Student: The target is the bacterial ribosomal silencing factor RsfS: MKFPTKDLLKKIVNLLEQHKAEDIVVLDLSELSYVTDFFVICTGRSETHLEALAEELEFGLKREGIMVWGVEGRKGGRWILLDYGDIVVHIFTPEGRLFFDLERIWNQARKVEPHSL

The starting design is a 74-residue minibinder: MSRRERNRRRFRAYLRALARLAQAREERGFSEEFEEAIRELFFALARAVLGGGREELWERVEEALERARRVIRR

Folding the sequences together gives this model.
Amino acid sequence: MKFPTKDLLKKIVNLLEQHKAEDIVVLDLSELSYVTDFFVICTGRSETHLEALAEELEFGLKREGIMVWGVEGRKGGRWILLDYGDIVVHIFTPEGRLFFDLERIWNQARKVEPHSL
Amino acid sequence: MSRRERNRRRFRAYLRALARLAQAREERGFSEEFEEAIRELFFALARAVLGGGREELWERVEEALERARRVIRR
Repeated sequence: MKFPTKDLLKKIVNLLEQHKAEDIVVLDLSELSYVTDFFVICTGRSETHLEALAEELEFGLKREGIMVWGVEGRKGGRWILLDYGDIVVHIFTPEGRLFFDLERIWNQARKVEPHSL
Repeated sequence: MSRRERNRRRFRAYLRALARLAQAREERGFSEEFEEAIRELFFALARAVLGGGREELWERVEEALERARRVIRR
């Protein structure tokens, strides 16, 4: 059974906030692209914090029957990607956030305020 | 599988490959050549998506990925 995308988005944002992710940004790509519906982008303080955020997100969603489709970058580094199909989550260190600069590359996407979910 | 679904999977596969390459290189340090290759791949991917997924744009993504892979293997 497919979990509704907007409900999944809310759960992802809530879990990231609960575990102290910083600067959470949601980009709505559903009207601009034919490839995914949302990016969730956030910052962790360190490589260790990135690992913890990814683990807590995956664990919290698994408890509700939601399995990640794939994870990249889990073994340290400045960028962890969690692919939930219609939603792709990006967790960066501050350095990684500035280097990859997804918000500038995808500046045509509508930003969704996390609290409005 | 529809063409739209195929393009969605293609996008995610490239995005995941990019993230994997970026992680692998960090263990050995970043060279200017590697950073250029990764950034080039990132922009190619964005252009393919924003350009409606035309095949020529996906070909540019594949070329950028192959270049990045060659650079990381050095």

How does it sit?

Tutor: The structures here are computed, and every verdict on binding is likewise a prediction, not a measurement. On the binder's first helix, F11, L15 and L18 cover a hydrophobic surface including target V35, F39, W79 and L81. Binder arginines pair with target E72, D83 and D86. On the second helix, I38, F42, A46 and L50 lie along target F100, L102, I105 and W106.

Student: What does R4Y/E35Q do?

Tutor: It ranks lower than the start. Binder R4 originally rests against target Y34, and binder E35 against target F99. The mutant has no reliable pose, so neither substitution can be singled out.

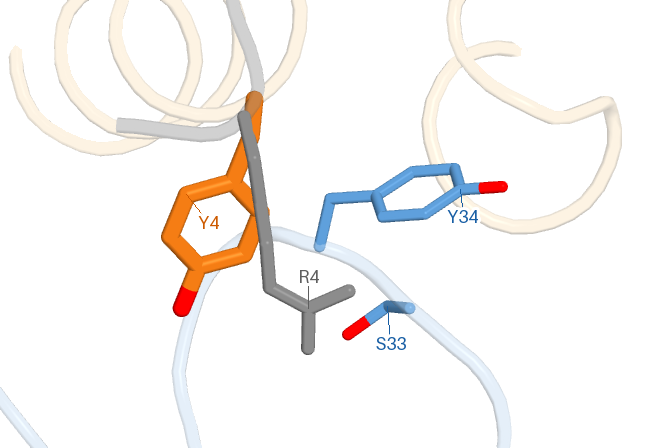
R4Y near target S33 and Y34, with the old side chain gray, the new one orange and target residues blue. Dashes in these pictures mark polar contacts in a single prediction; only those that persist from model to model count as bonds in the text.

Student: And L15F/E26W/V49Y?

Tutor: Computed binding goes down. In the start, L15 nestles against the target's strands, E26 pairs with target R78, and V49 meets target S33, V35 and W106. Larger aromatics might crowd these sites, but the mutant's placement is uncertain.

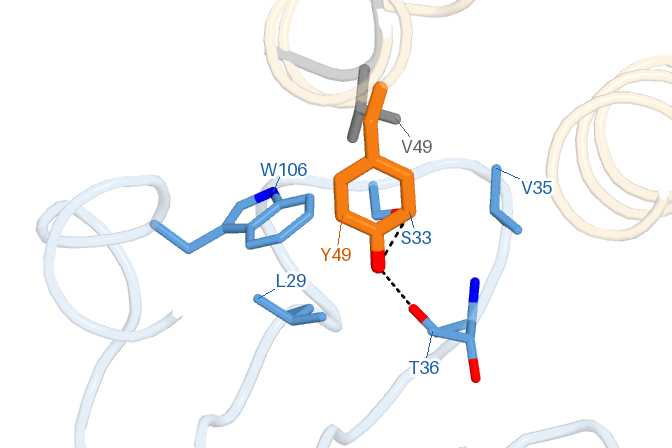
V49Y with target L29, S33, V35, T36 and W106.

Student: How about R8V/Q23H?

Tutor: It is predicted to be harmful, so the start remains the incumbent. Binder R8 forms a salt bridge with target D86, which valine cannot do, and Q23 hydrogen-bonds to the backbone of target K75 and G76. The model leaves unclear where histidine would sit.

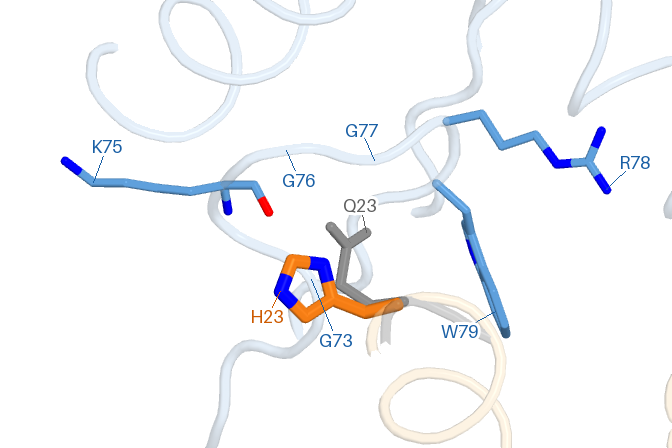
Q23H beside target G73, K75, G76, G77, R78 and W79.

Student: What happens with R16Y/A19V/G53H?

Tutor: It ranks far higher and becomes the incumbent. On the first helix, R16 has a salt bridge to target E72. Tyrosine gives that up but lies across target G70, E72, L81 and D83, hydrogen-bonding to D83. V19 brings more bulk to alanine's partners, target E72, W79 and L81. In the binder's loop, H53 bonds to the backbone of target S33, where glycine has no steady contact. This mutant alone cannot apportion the credit.

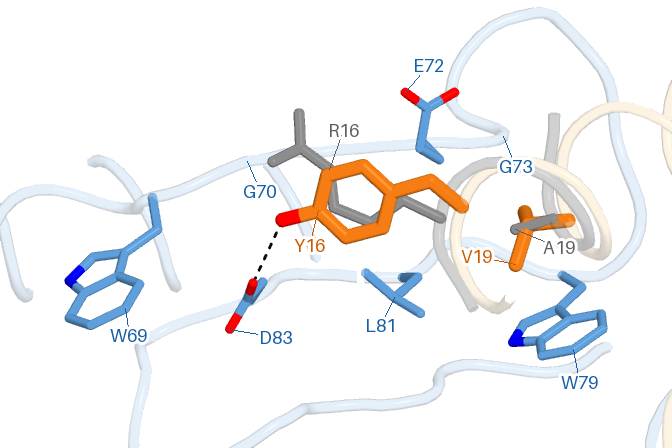
R16Y and A19V with target G70, E72, W79, L81 and D83.

Student: What does V49M do to this incumbent?

Tutor: Computed binding goes down sharply. Methionine, on the second helix, still touches target V35 and W106 and makes a backbone hydrogen bond to target S33. Although other contacts appear, binder F11 loses target W106 and binder L15 loses target H90. The longer chain may disturb the neighboring hydrophobic packing.

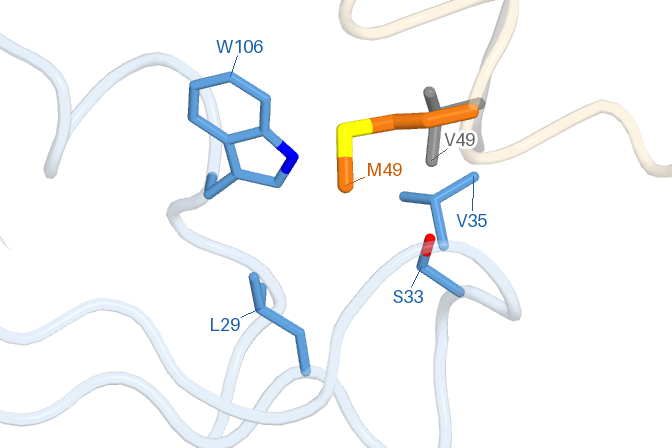
V49M among target L29, S33, V35 and W106.

Student: And E26K/R39K/V49L?

Tutor: That mutant is predicted to bind far worse. Binder position 26 trades its salt bridge with target R78 for one with target E47. K39 loses arginine's packing and hydrogen bond to target F99 and sits near the positive target R104. L49 keeps valine's partners. The rearranged charges may be costly, though leucine's bulk could also matter.

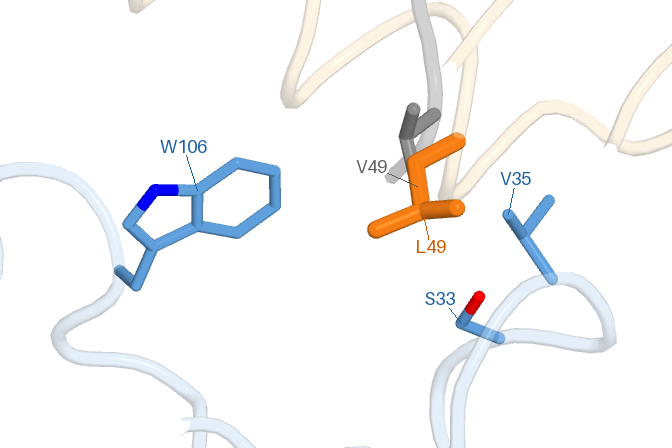
V49L with target S33, V35 and W106.

Student: Where does A22G/L50R rank?

Tutor: Lower than the incumbent. Binder A22 lies against target W79 and F100, whereas glycine only grazes F100. Binder L50 covers target L32 and W106, whereas arginine merely brushes L32 and Q108. Lost nonpolar packing is a plausible cause, and glycine may also loosen the helix.

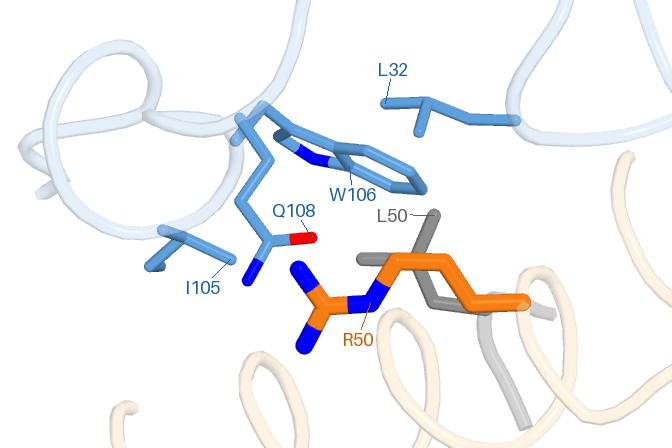
L50R near target L32, I105, W106 and Q108.

Student: What about Y16F?

Tutor: It is predicted to destabilize the complex greatly. Phenylalanine lacks only the hydroxyl that bonds to target D83, which suggests that this bond matters. No dependable pose emerges to show what the ring does without it.

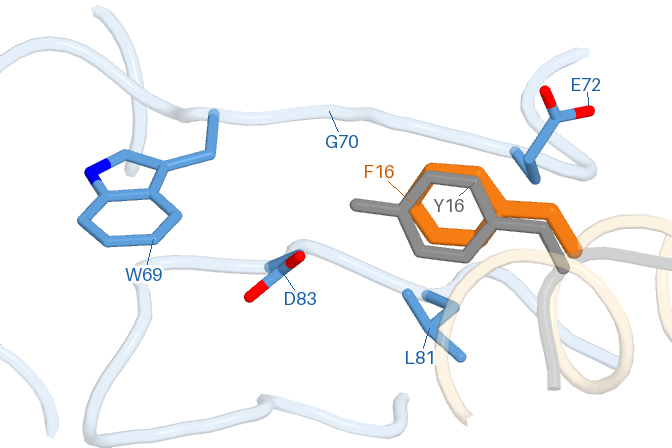
Y16F with target W69, G70, E72, L81 and D83.

Student: And Y16K?

Tutor: It ranks far lower, so Y16 stays. Lysine touches only target E72, giving up G70, L81 and D83. Since arginine, lysine and phenylalanine all appear in lower-ranked designs, the site seems to favor a ring and a hydroxyl together over a positive charge.

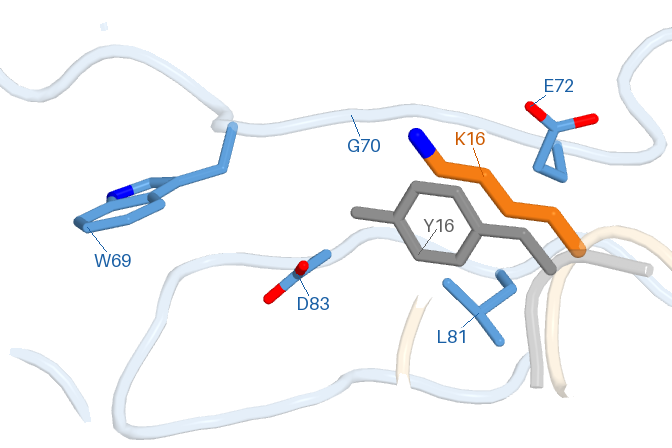
Y16K with target W69, G70, E72, L81 and D83.

Student: How does R12G fare?

Tutor: It is predicted to be very harmful. Binder R12 leans on target W69, pairs with target D83 and bonds to the backbone of target G85. Glycine has no side chain for these jobs and favors helices poorly. Either could explain the drop, but the mutant cannot be placed reliably.

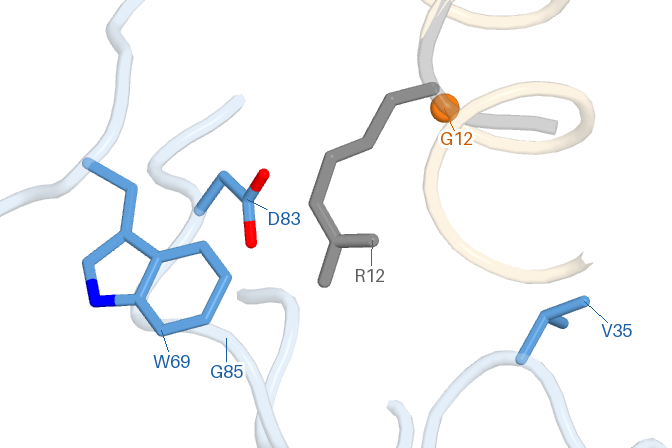
R12G, laid onto the earlier design's pose, with target V35, W69, D83 and G85.

Student: What does L50I change?

Tutor: It is predicted to be harmless but no better, so L50 stays. Isoleucine keeps target L32 and exchanges target W106 for Q108. This end of the second helix apparently tolerates a similar hydrophobic side chain.

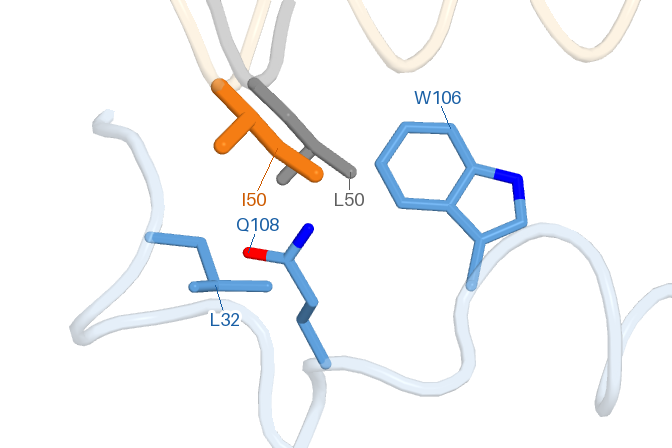
L50I beside target L32, W106 and Q108.

Student: And F43I?

Tutor: Computed binding goes up, making this the incumbent. Binder F43 touches target I105 in the start but has no steady partner by this stage, and isoleucine restores that contact. The smaller, branched chain may fit better, even though binder R8 and V49 lose target V35 and binder F11 loses target W106.

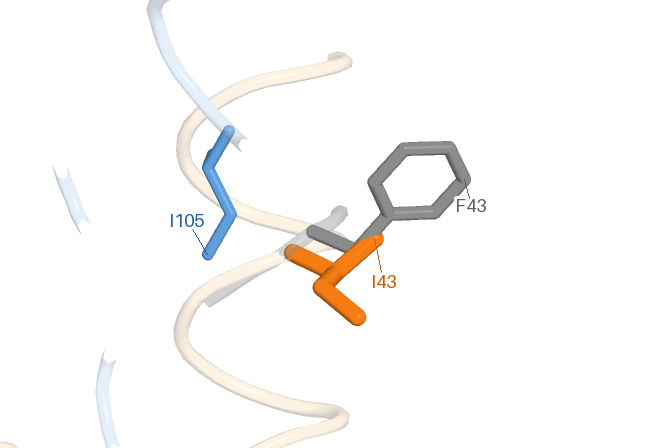
F43I next to target I105.

Student: What about A24E?

Tutor: The mutant ranks lower. Neither side chain at this first-helix position steadily touches the target, and contacts are actually gained elsewhere, so the interface does not explain the result.

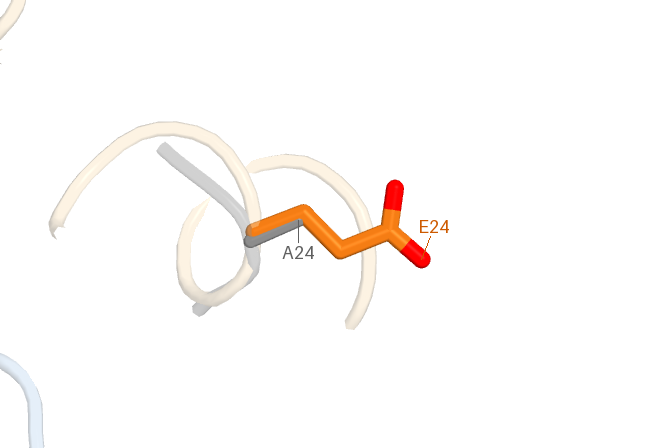
A24E, with no target residue close enough to draw.

Student: How does V19N/H53V compare?

Tutor: Computed binding is about unchanged, and the incumbent stays. N19 loses valine's contact with target L81 but bonds to the backbone of target G73 and W79, perhaps an even trade. V53 rests against target Y34, as histidine does in the incumbent.

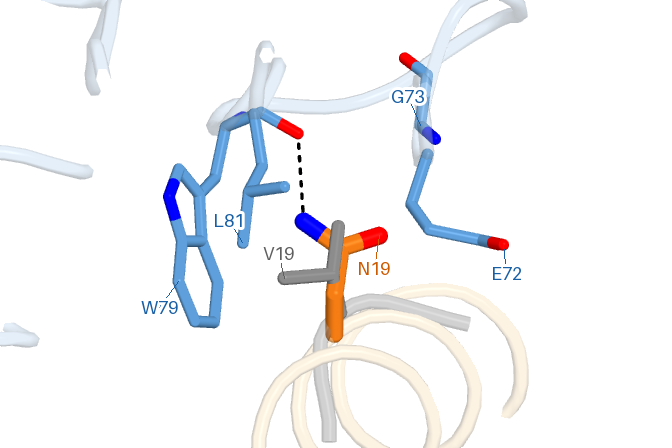
V19N with target E72, G73, W79 and L81.

Student: And R39W?

Tutor: It is predicted to bind worse. On the second helix, R39 lies against target F99 and hydrogen-bonds to its backbone, while tryptophan hardly reaches that residue. Binder R4 and N7 also lose target Y34. A rigid ring probably cannot reproduce arginine's flexible reach.

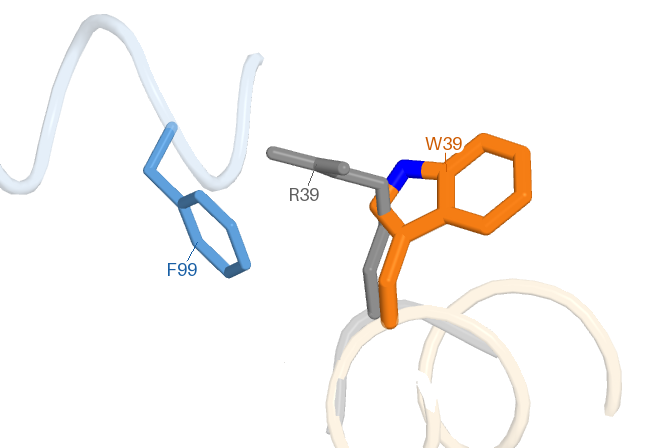
R39W beside target F99.

Student: What comes of I38H/F42M?

Tutor: The pair is predicted to stabilize the complex and is carried forward. H38 keeps isoleucine's contact with target F100. M42 retains target W79, F100 and I105 but drops L102. Elsewhere, binder F11, L15 and F30 gain target W106, F39 and F99, respectively. Flexible methionine may let the helices settle better, but neither substitution is tested alone.

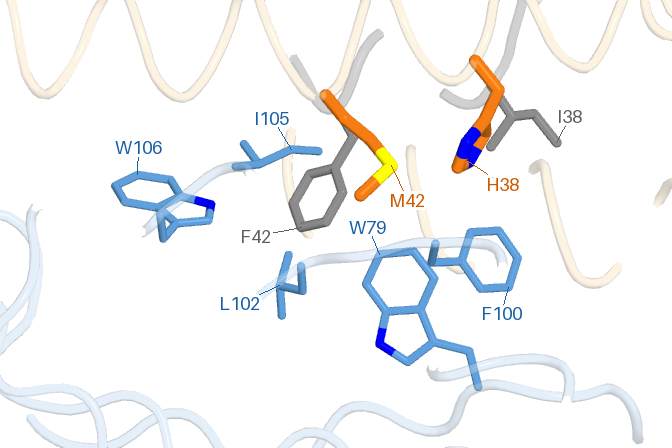
I38H and F42M with target W79, F100, L102, I105 and W106.

Student: Which design is best overall?

Tutor: The one carrying R16Y/A19V/I38H/F42M/F43I/G53H, which ranks far higher than the start and has a confidently predicted interface: MSRRERNRRRFRAYLYALVRLAQAREERGFSEEFEEAHRELMIALARAVLGGHREELWERVEEALERARRVIRR

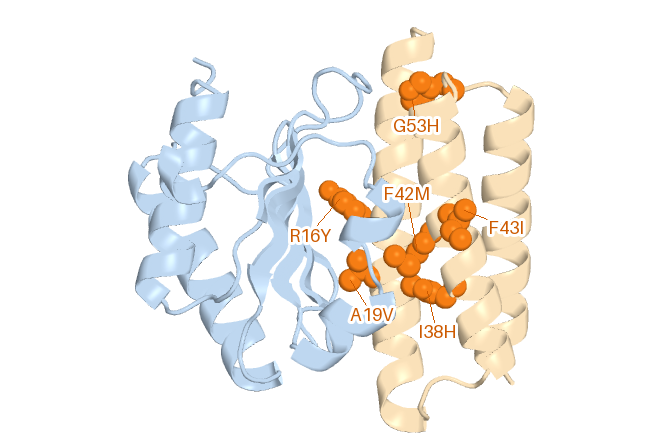
The whole final complex, with the target pale blue, the binder pale orange and side chains that differ from the start as orange spheres.

Student: So what does this target want from a binder?

Tutor: The predictions favor a first helix that lays hydrophobic F11, L15, L18 and V19 over the surface around target F39, W79 and L81, though position 19 may also accept asparagine. Polar anchors border that patch. Binder Y16 and R12, both engaging target D83, have the clearest support, while binder Q23 reaches the target's loop backbone and E26 pairs with target R78.

On the second helix, they favor isoleucine at 43 against target I105, H38 and M42 together against target F100, and compact A46 and V49 against target W106. Leucine or isoleucine suits binder position 50.

They argue against removing the binder's Y16 hydroxyl or R12 side chain, lengthening V49 to methionine, or placing tryptophan at 39 or glutamate at 24. Reversing the charge at 26 and putting glycine at 22 or arginine at 50 also look unfavorable, though that evidence comes only from combined substitutions.